# Reading a nanobody interface on a BrnT family toxin

A helix-borne phenylalanine is the landmark of this site on a BrnT family toxin from Treponema. Nearby lie a strand of mixed hydrophobic and acidic residues and several glutamates.

Target sequence: MTVFSSDDTCEWDSEKNLINIKKHHLSFETASKVFLDPLFLEIPDEEHSETEQRYQGFGNINGIAVVTVFYTERCSDGKERHRLISARGLDPQEKKAYDEFIKSYTGTN

Starting nanobody: EVQLVESGGGLVQAGGSLRLSCVASGIISDEFTMAWYRQPPGNERDWVATIKGPGTMYADSVKGRFTVSRDNAKNTLYLQMNSLEPEDTATYYCWDSQDKIWGQGTLVTVSS

Predicted complex (target, then binder):
């Protein structure tokens, strides 16, 4: 069943959200806040774009945790939304790359 | 519609350098992500480098050898490739998050 976020910018399947909570200890409600990060980083996810283009995003939630989200873009009722597929913390290689990006963006060495 | 056109590819000997360009037909903005990917012959596209504002990040295989940069006055994204190796042989593509589009690619061949 499709659920919409309170600010109506995201959507997700309710069963996939439950699976994501069990697997990664991260709800889609919480993960959707990543799109509010002004340093949010989006890249195409070519490995999983079989039926529609998927994207991977990286960002900080409330200055506390850095997460990555996998999503597609959807349009329904004239409204564009991110449809969340999964969300998790960063693996070591992703964290290394993301930390490099943040250092260069902020000028902090 | 916005289009991305890559150029600067060609045949180069190992140890050599090339500079790739990606020209956008529209204005590119620092707030959006731009990236370089490459597709080796018979393989999937692999991420190479990303830029957003002053921030950059690189795949481990190219770090220290490749530099991504942007010239907003020319609506152009660059990839400076140094110390090229045969494993760098691929078609190089640019991508932007503003329009979520790919360029058509430019072929780089590195001979040993």
């Amino acid at each position: 069943m499709t659920v919409f976020s309170s600010d109506d910018t995201c959507e997700w399947d309710s069963e996939k959200n439950l699976i994501n909570i069990k697997k990664h200890h991260l709800s889609f409600e919480t993960a959707s806040k990543v799109f509010l990060d002004p340093l949010f980083l989006e890249i195409p996810d070519e490995e999983h774009s079989e039926t529609e283009q998927r994207y991977q995003g990286f960002g900080n939630i409330n200055g506390i945790a850095v997460v990555t989200v996998f999503y597609t873009e959807r349009c329904s009722d004239g409204k564009e939304r991110h449809r969340l597929i999964s969300a998790r913390g960063l693996d070591p290689q992703e964290k290394k790359a993301y930390d490099e990006f943040i250092k260069s963006y902020t000028g902090t060495n | 519609e916005v289009q991305l056109v890559e150029s600067g590819g060609g045949l180069v000997q190992a140890g050599g350098s090339l500079r790739l360009s990606c020209v956008a037909s529209g204005i590119i903005s620092d707030e959006f992500t731009m990236a370089w990917y490459r597709q080796p012959p018979g393989n999937e596209r692999d991420w190479v480098a990303t830029i957003k504002g002053p921030g950059t990040m690189y795949a481990d295989s190219v770090k220290g050898r490749f530099t991504v940069s942007r010239d907003n006055a020319k609506n152009t994204l660059y990839l400076q490739m140094n110390s090229l190796e045969p494993e760098d042989t691929a078609t190089y593509y640019c991508w932007d998050s503003q329009d979520k589009i790919w360029g058509q690619g430019t072929l780089v061949t590195v001979s040993s």

Every structure and outcome here is computed, not measured. Numbering runs sequentially along each chain, without an antibody scheme. Each candidate makes swaps in the binder and is compared with the parent sequence, the best design so far.

## 1. Positions 50 and 52

Swapping T to R at position 50 and K to L at position 52, both in CDR2, is predicted to reduce affinity sharply. The parent's T50 only grazes target L41 and I43, while K52 hydrogen-bonds to target F40's backbone and lies against L41 and F101. Leucine cannot make that bond, but the candidate has no reliable modelled pose, so the cause is uncertain.

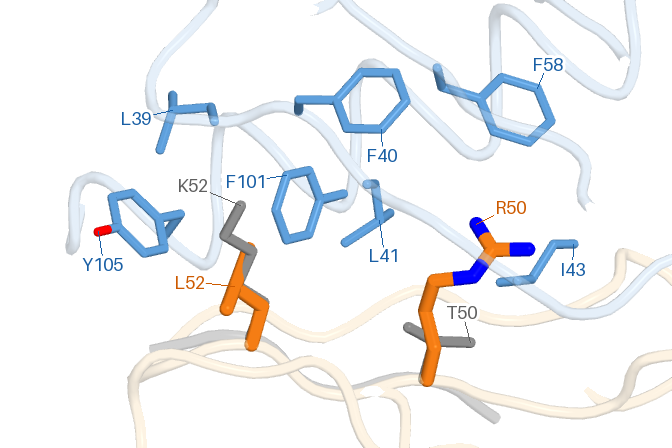
T50R and K52L near target F40, L41, I43 and F101, with old side chains gray, new ones orange and target residues blue. Only one of the repeated predictions is pictured each time, with dashes for its possible hydrogen bonds; the text follows the consensus of the predictions, so the two can differ.

## 2. Positions 58 and 100

With Y to N at position 58 (CDR2) and K to Q at position 100 (CDR3), predicted binding appears enhanced. Y58 hardly reaches target E100, whereas N58 hydrogen-bonds to it through backbone and side chain. Binder Q100 trades a salt bridge with target E42 for hydrogen bonds to E42 and E73. Either swap could be responsible, and both enter the parent sequence.

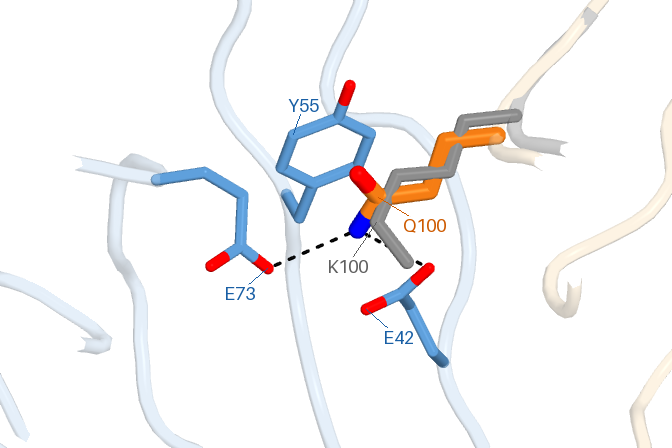
K100Q beside target E42, Y55 and E73.

## 3. Positions 54 and 56

Once P to V at position 54 and T to L at position 56 are made in CDR2, binding is expected to fall steeply. Valine keeps proline's contact with target Y105. L56 retains the backbone bond to target S104 but loses the one to F101's backbone, suggesting a shifted loop.

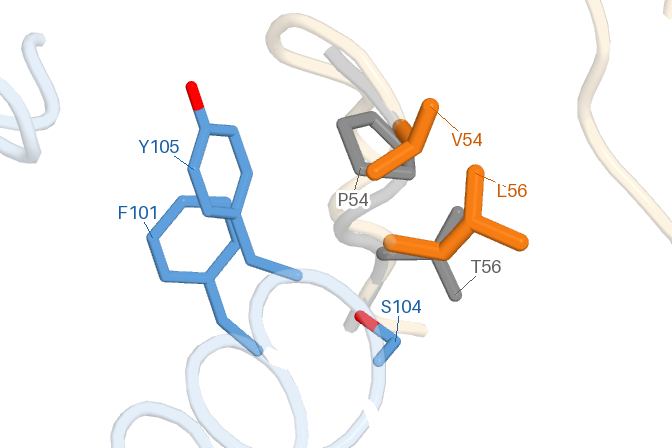
P54V and T56L beside target F101, S104 and Y105.

## 4. Positions 57 and 97

The candidate with M to Y at position 57 (CDR2) and S to K at position 97 (CDR3) has much lower predicted affinity. The parent's M57 nestles among target L41, A97, E100 and F101, and its S97 touches E42. A rigid ring may fit poorly where flexible methionine sits, though no dependable pose emerges to check this.

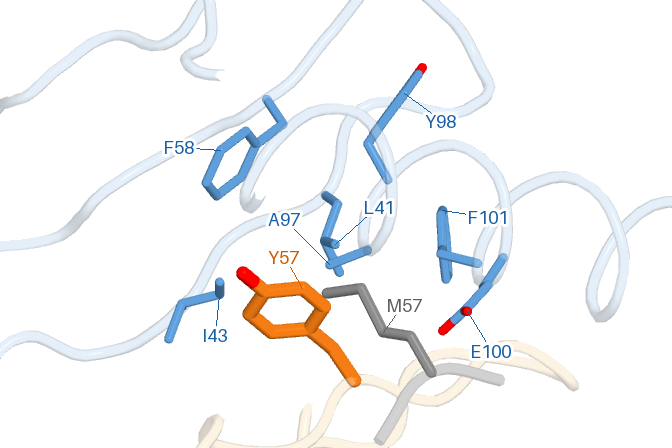
M57Y among target L41, A97, E100 and F101.

## 5. Positions 56 and 97

With T to A at position 56 and S to R at position 97 installed, the nanobody is predicted to be a far inferior binder. Alanine removes a hydroxyl near target F101 and S104, and arginine adds bulk beside E42. The complex cannot be placed confidently, so contacts offer no explanation.

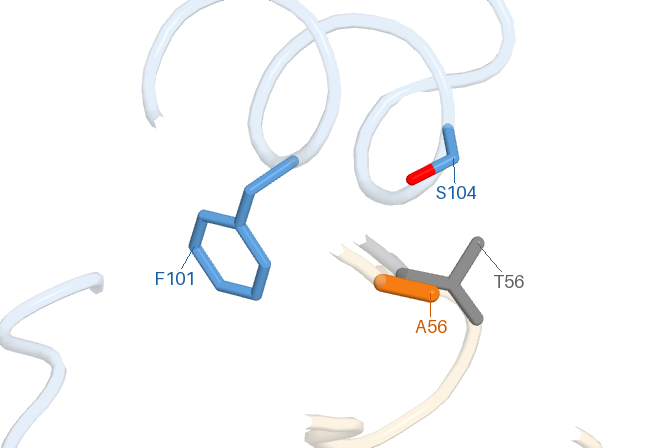
T56A beside target F101 and S104.

## 6. Position 31

Incorporating E to D at position 31, in CDR1, should leave predicted affinity about the same. Neither acid makes lasting contact with the target, and the parent sequence stays.

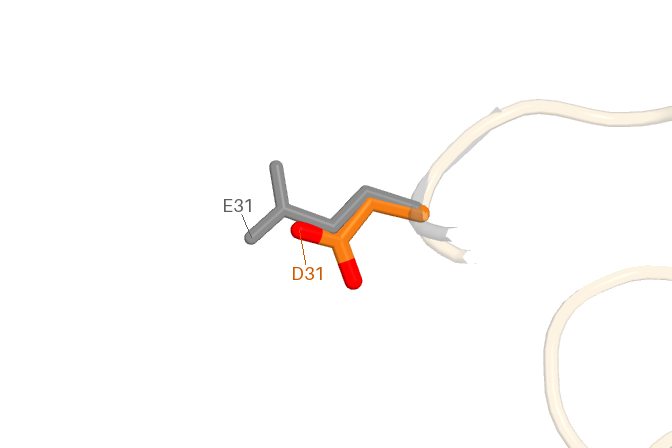
E31D, with no target residue close enough to draw.

## 7. Positions 52 and 54

In the presence of K to R at position 52 and P to G at position 54, modelled binding appears greatly diminished. Arginine reproduces lysine's contacts, including bonds to the backbone of target P38 and F40. Glycine only brushes target Y105, where proline packed. Lost packing and a floppier loop are plausible causes, but the swaps are not separated.

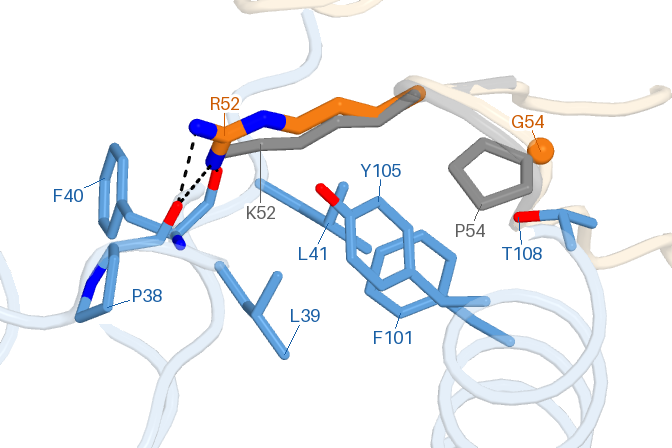
K52R and P54G near target P38, F40, F101 and Y105.

## 8. Positions 50 and 58

Given T to V at position 50 and N to H at position 58, binding is expected to increase. Valine replaces threonine's hydroxyl with a methyl and settles against hydrophobic target I43. Histidine preserves the hydrogen bonding to target E100, and binder framework residues Y37 and R45 gain contact with E46. The pair is carried forward, with credit undivided.

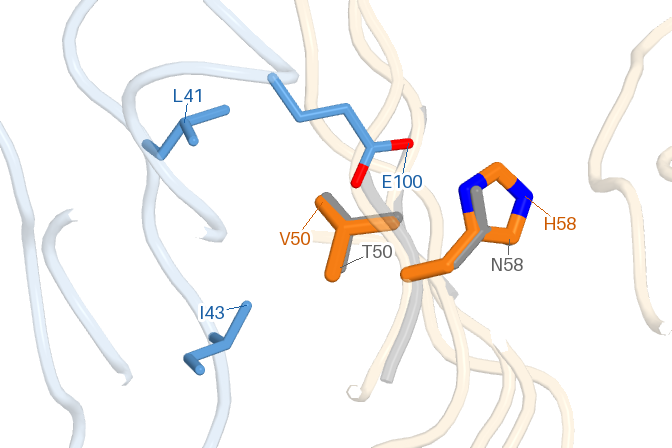
T50V and N58H beside target L41, I43 and E100.

## 9. Positions 33 and 54

For T to I at position 33 (CDR1) with P to M at position 54, predicted affinity is lower. Isoleucine rests on target L41 and E42, which threonine scarcely reached, but methionine largely gives up Y105. Binder K63 also loses its salt bridge to target E100, and W95 loses contact with E42 and Y55. These losses may outweigh the new packing.

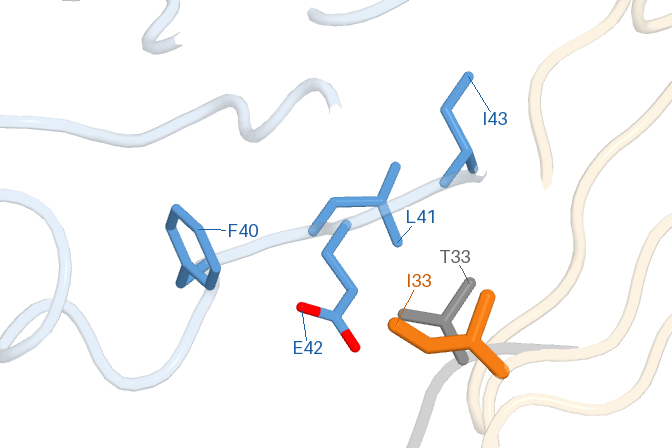
T33I beside target L41, E42 and I43.

## 10. Positions 57 and 95

Installing M to H at position 57 and W to Y at position 95 (CDR3) gives a much weaker predicted binder. The parent's M57 covers the patch around target L41 and F101, while W95 spans E42, I43, P44 and Y55. Both swaps reduce hydrophobicity, which may matter, but no trustworthy pose is available.

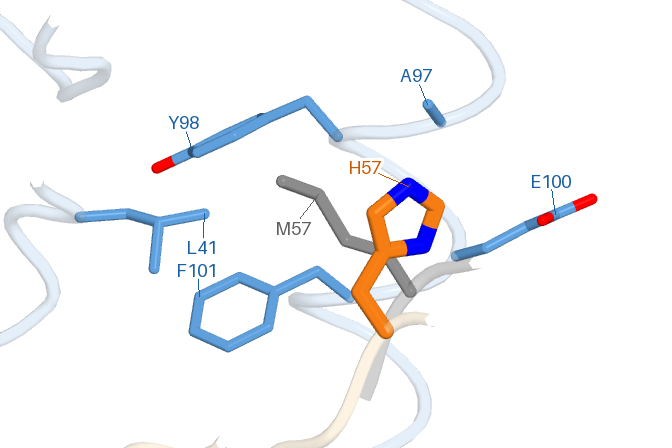
M57H near target L41, A97 and F101.

## 11. Positions 54 and 55

Incorporating P to E at position 54 and G to L at position 55, in CDR2, is predicted to cut affinity heavily. Leucine packs against target F101, S104 and Y105, which glycine merely skimmed. However, glutamate leaves Y105, and binder W47 and V50 lose contact with target A97 and I43, respectively. Added bulk may displace the binder.

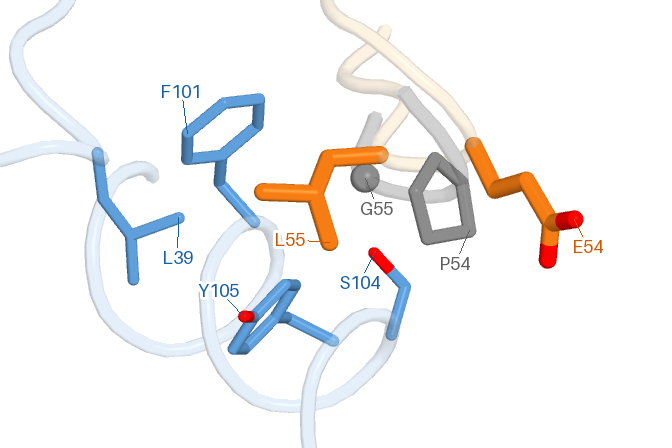
P54E and G55L beside target F101, S104 and Y105.

## 12. Position 33

With T to N at position 33 alone, predicted binding appears stronger. Threonine sat loosely beside the target strand, whereas asparagine packs against L41 and hydrogen-bonds to E42's backbone. This fit apparently outweighs the loss of binder R45's salt bridge to target E46 and V50's contact with I43. N33 joins the parent sequence.

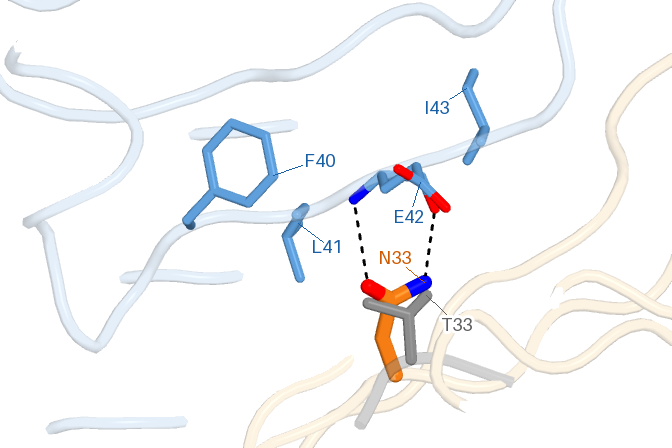
T33N beside target L41, E42 and I43.

## 13. Position 33

After N to W at position 33, binding is expected to drop substantially. Tryptophan keeps the bond to target E42's backbone and extends packing to E42 and I43. Yet binder W95 loses those same residues, and M57 loses target E100. The large ring probably crowds out existing contacts.

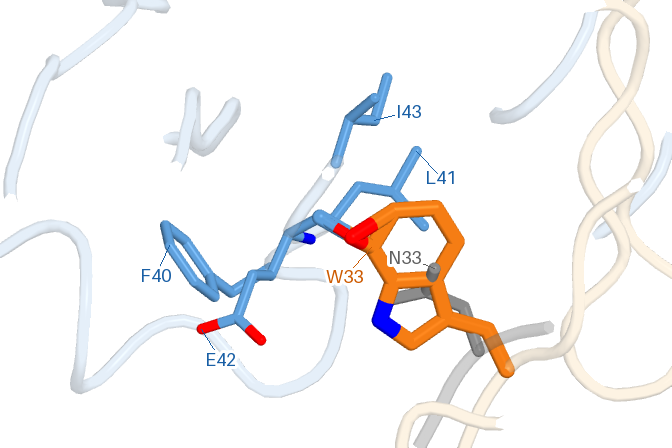
N33W beside target L41, E42 and I43.

## 14. Positions 54 and 55

The candidate with P to V at position 54 and G to N at position 55 has far lower predicted affinity. Asparagine gains bonds to the backbone of target F101 and I102, but valine holds no stable contact where proline met Y105. Binder K52 also slips off target L41, suggesting the loop is reseated.

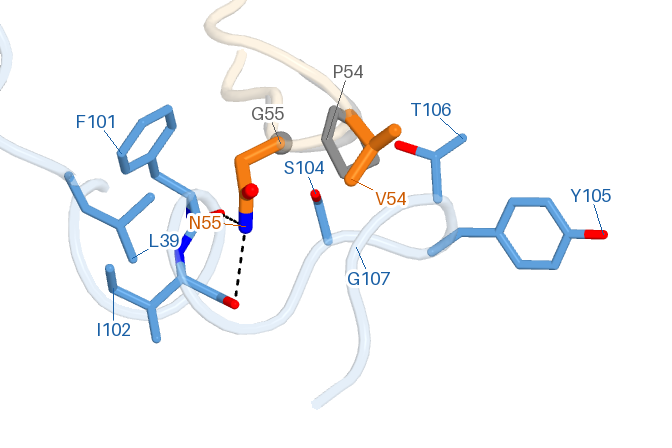
P54V and G55N near target F101, I102 and Y105.

## 15. Position 56

With T to S at position 56 installed, the nanobody is predicted to be a roughly equivalent binder. Serine keeps the backbone bonds to target F101 and S104, so threonine's methyl seems dispensable. The parent sequence retains T56.

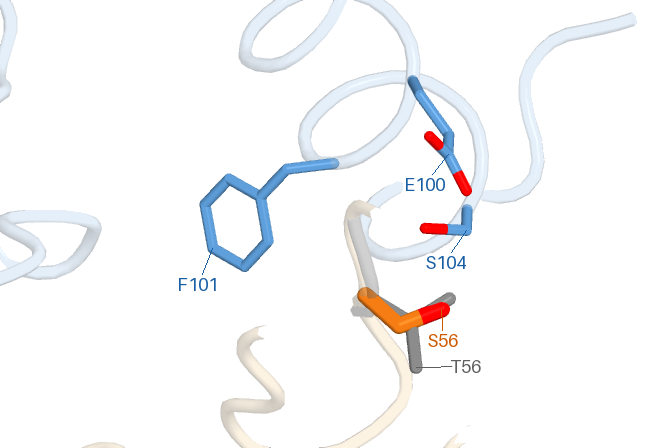
T56S beside target F101 and S104.

## 16. Positions 55 and 56

Incorporating G to A at position 55 and T to M at position 56 is predicted to reduce affinity greatly. Alanine adds packing against target F101 and Y105, but M56 loses the backbone bond to F101, as L56 did, and binder K52 leaves target L41. Either swap might disturb the loop's fit.

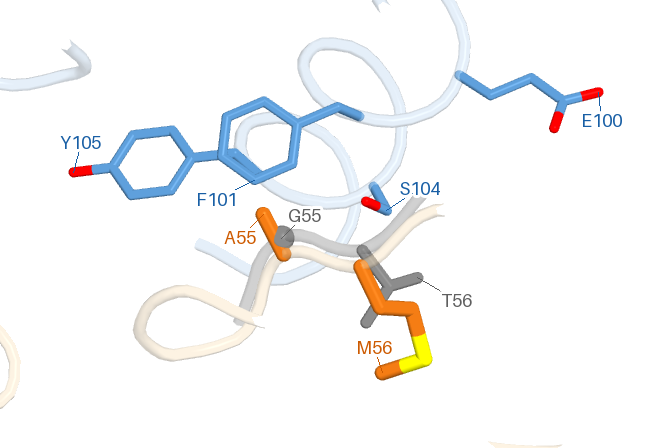
G55A and T56M beside target F101, S104 and Y105.

## The resulting design

Candidate 12 is the best overall, with a confidently modelled interface and far better predicted binding than the start. It carries N33, V50, H58 and Q100.

Final sequence: EVQLVESGGGLVQAGGSLRLSCVASGIISDEFNMAWYRQPPGNERDWVAVIKGPGTMHADSVKGRFTVSRDNAKNTLYLQMNSLEPEDTATYYCWDSQDQIWGQGTLVTVSS

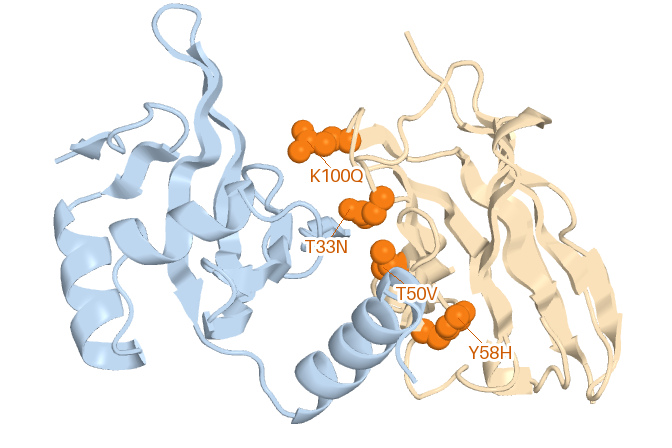
The final complex, target pale blue and binder pale orange, with changed side chains as orange spheres.

## What this target wants

Along the target strand, the predictions favor a modest polar side chain at binder position 33, where asparagine reaches E42's backbone and tryptophan seems too large. They favor keeping binder W95 across target E42 to P44, and K52 bonding to the backbone of P38 and F40. Small, hydrophobic V50 and polar Q100 also suit this side, though each arrived with another swap.

Against the target helix, they favor flexible, hydrophobic M57 by F101, a hydrogen-bonding residue at 58 for E100, and threonine or serine at 56. Framework D60 and K63 supply complementary charges for target K96 and E100.

The predictions discourage replacing binder P54 or G55, putting rings at 57, or placing long basic residues at 97, although all these were tried only in pairs. New contacts are best weighed against the ones they displace.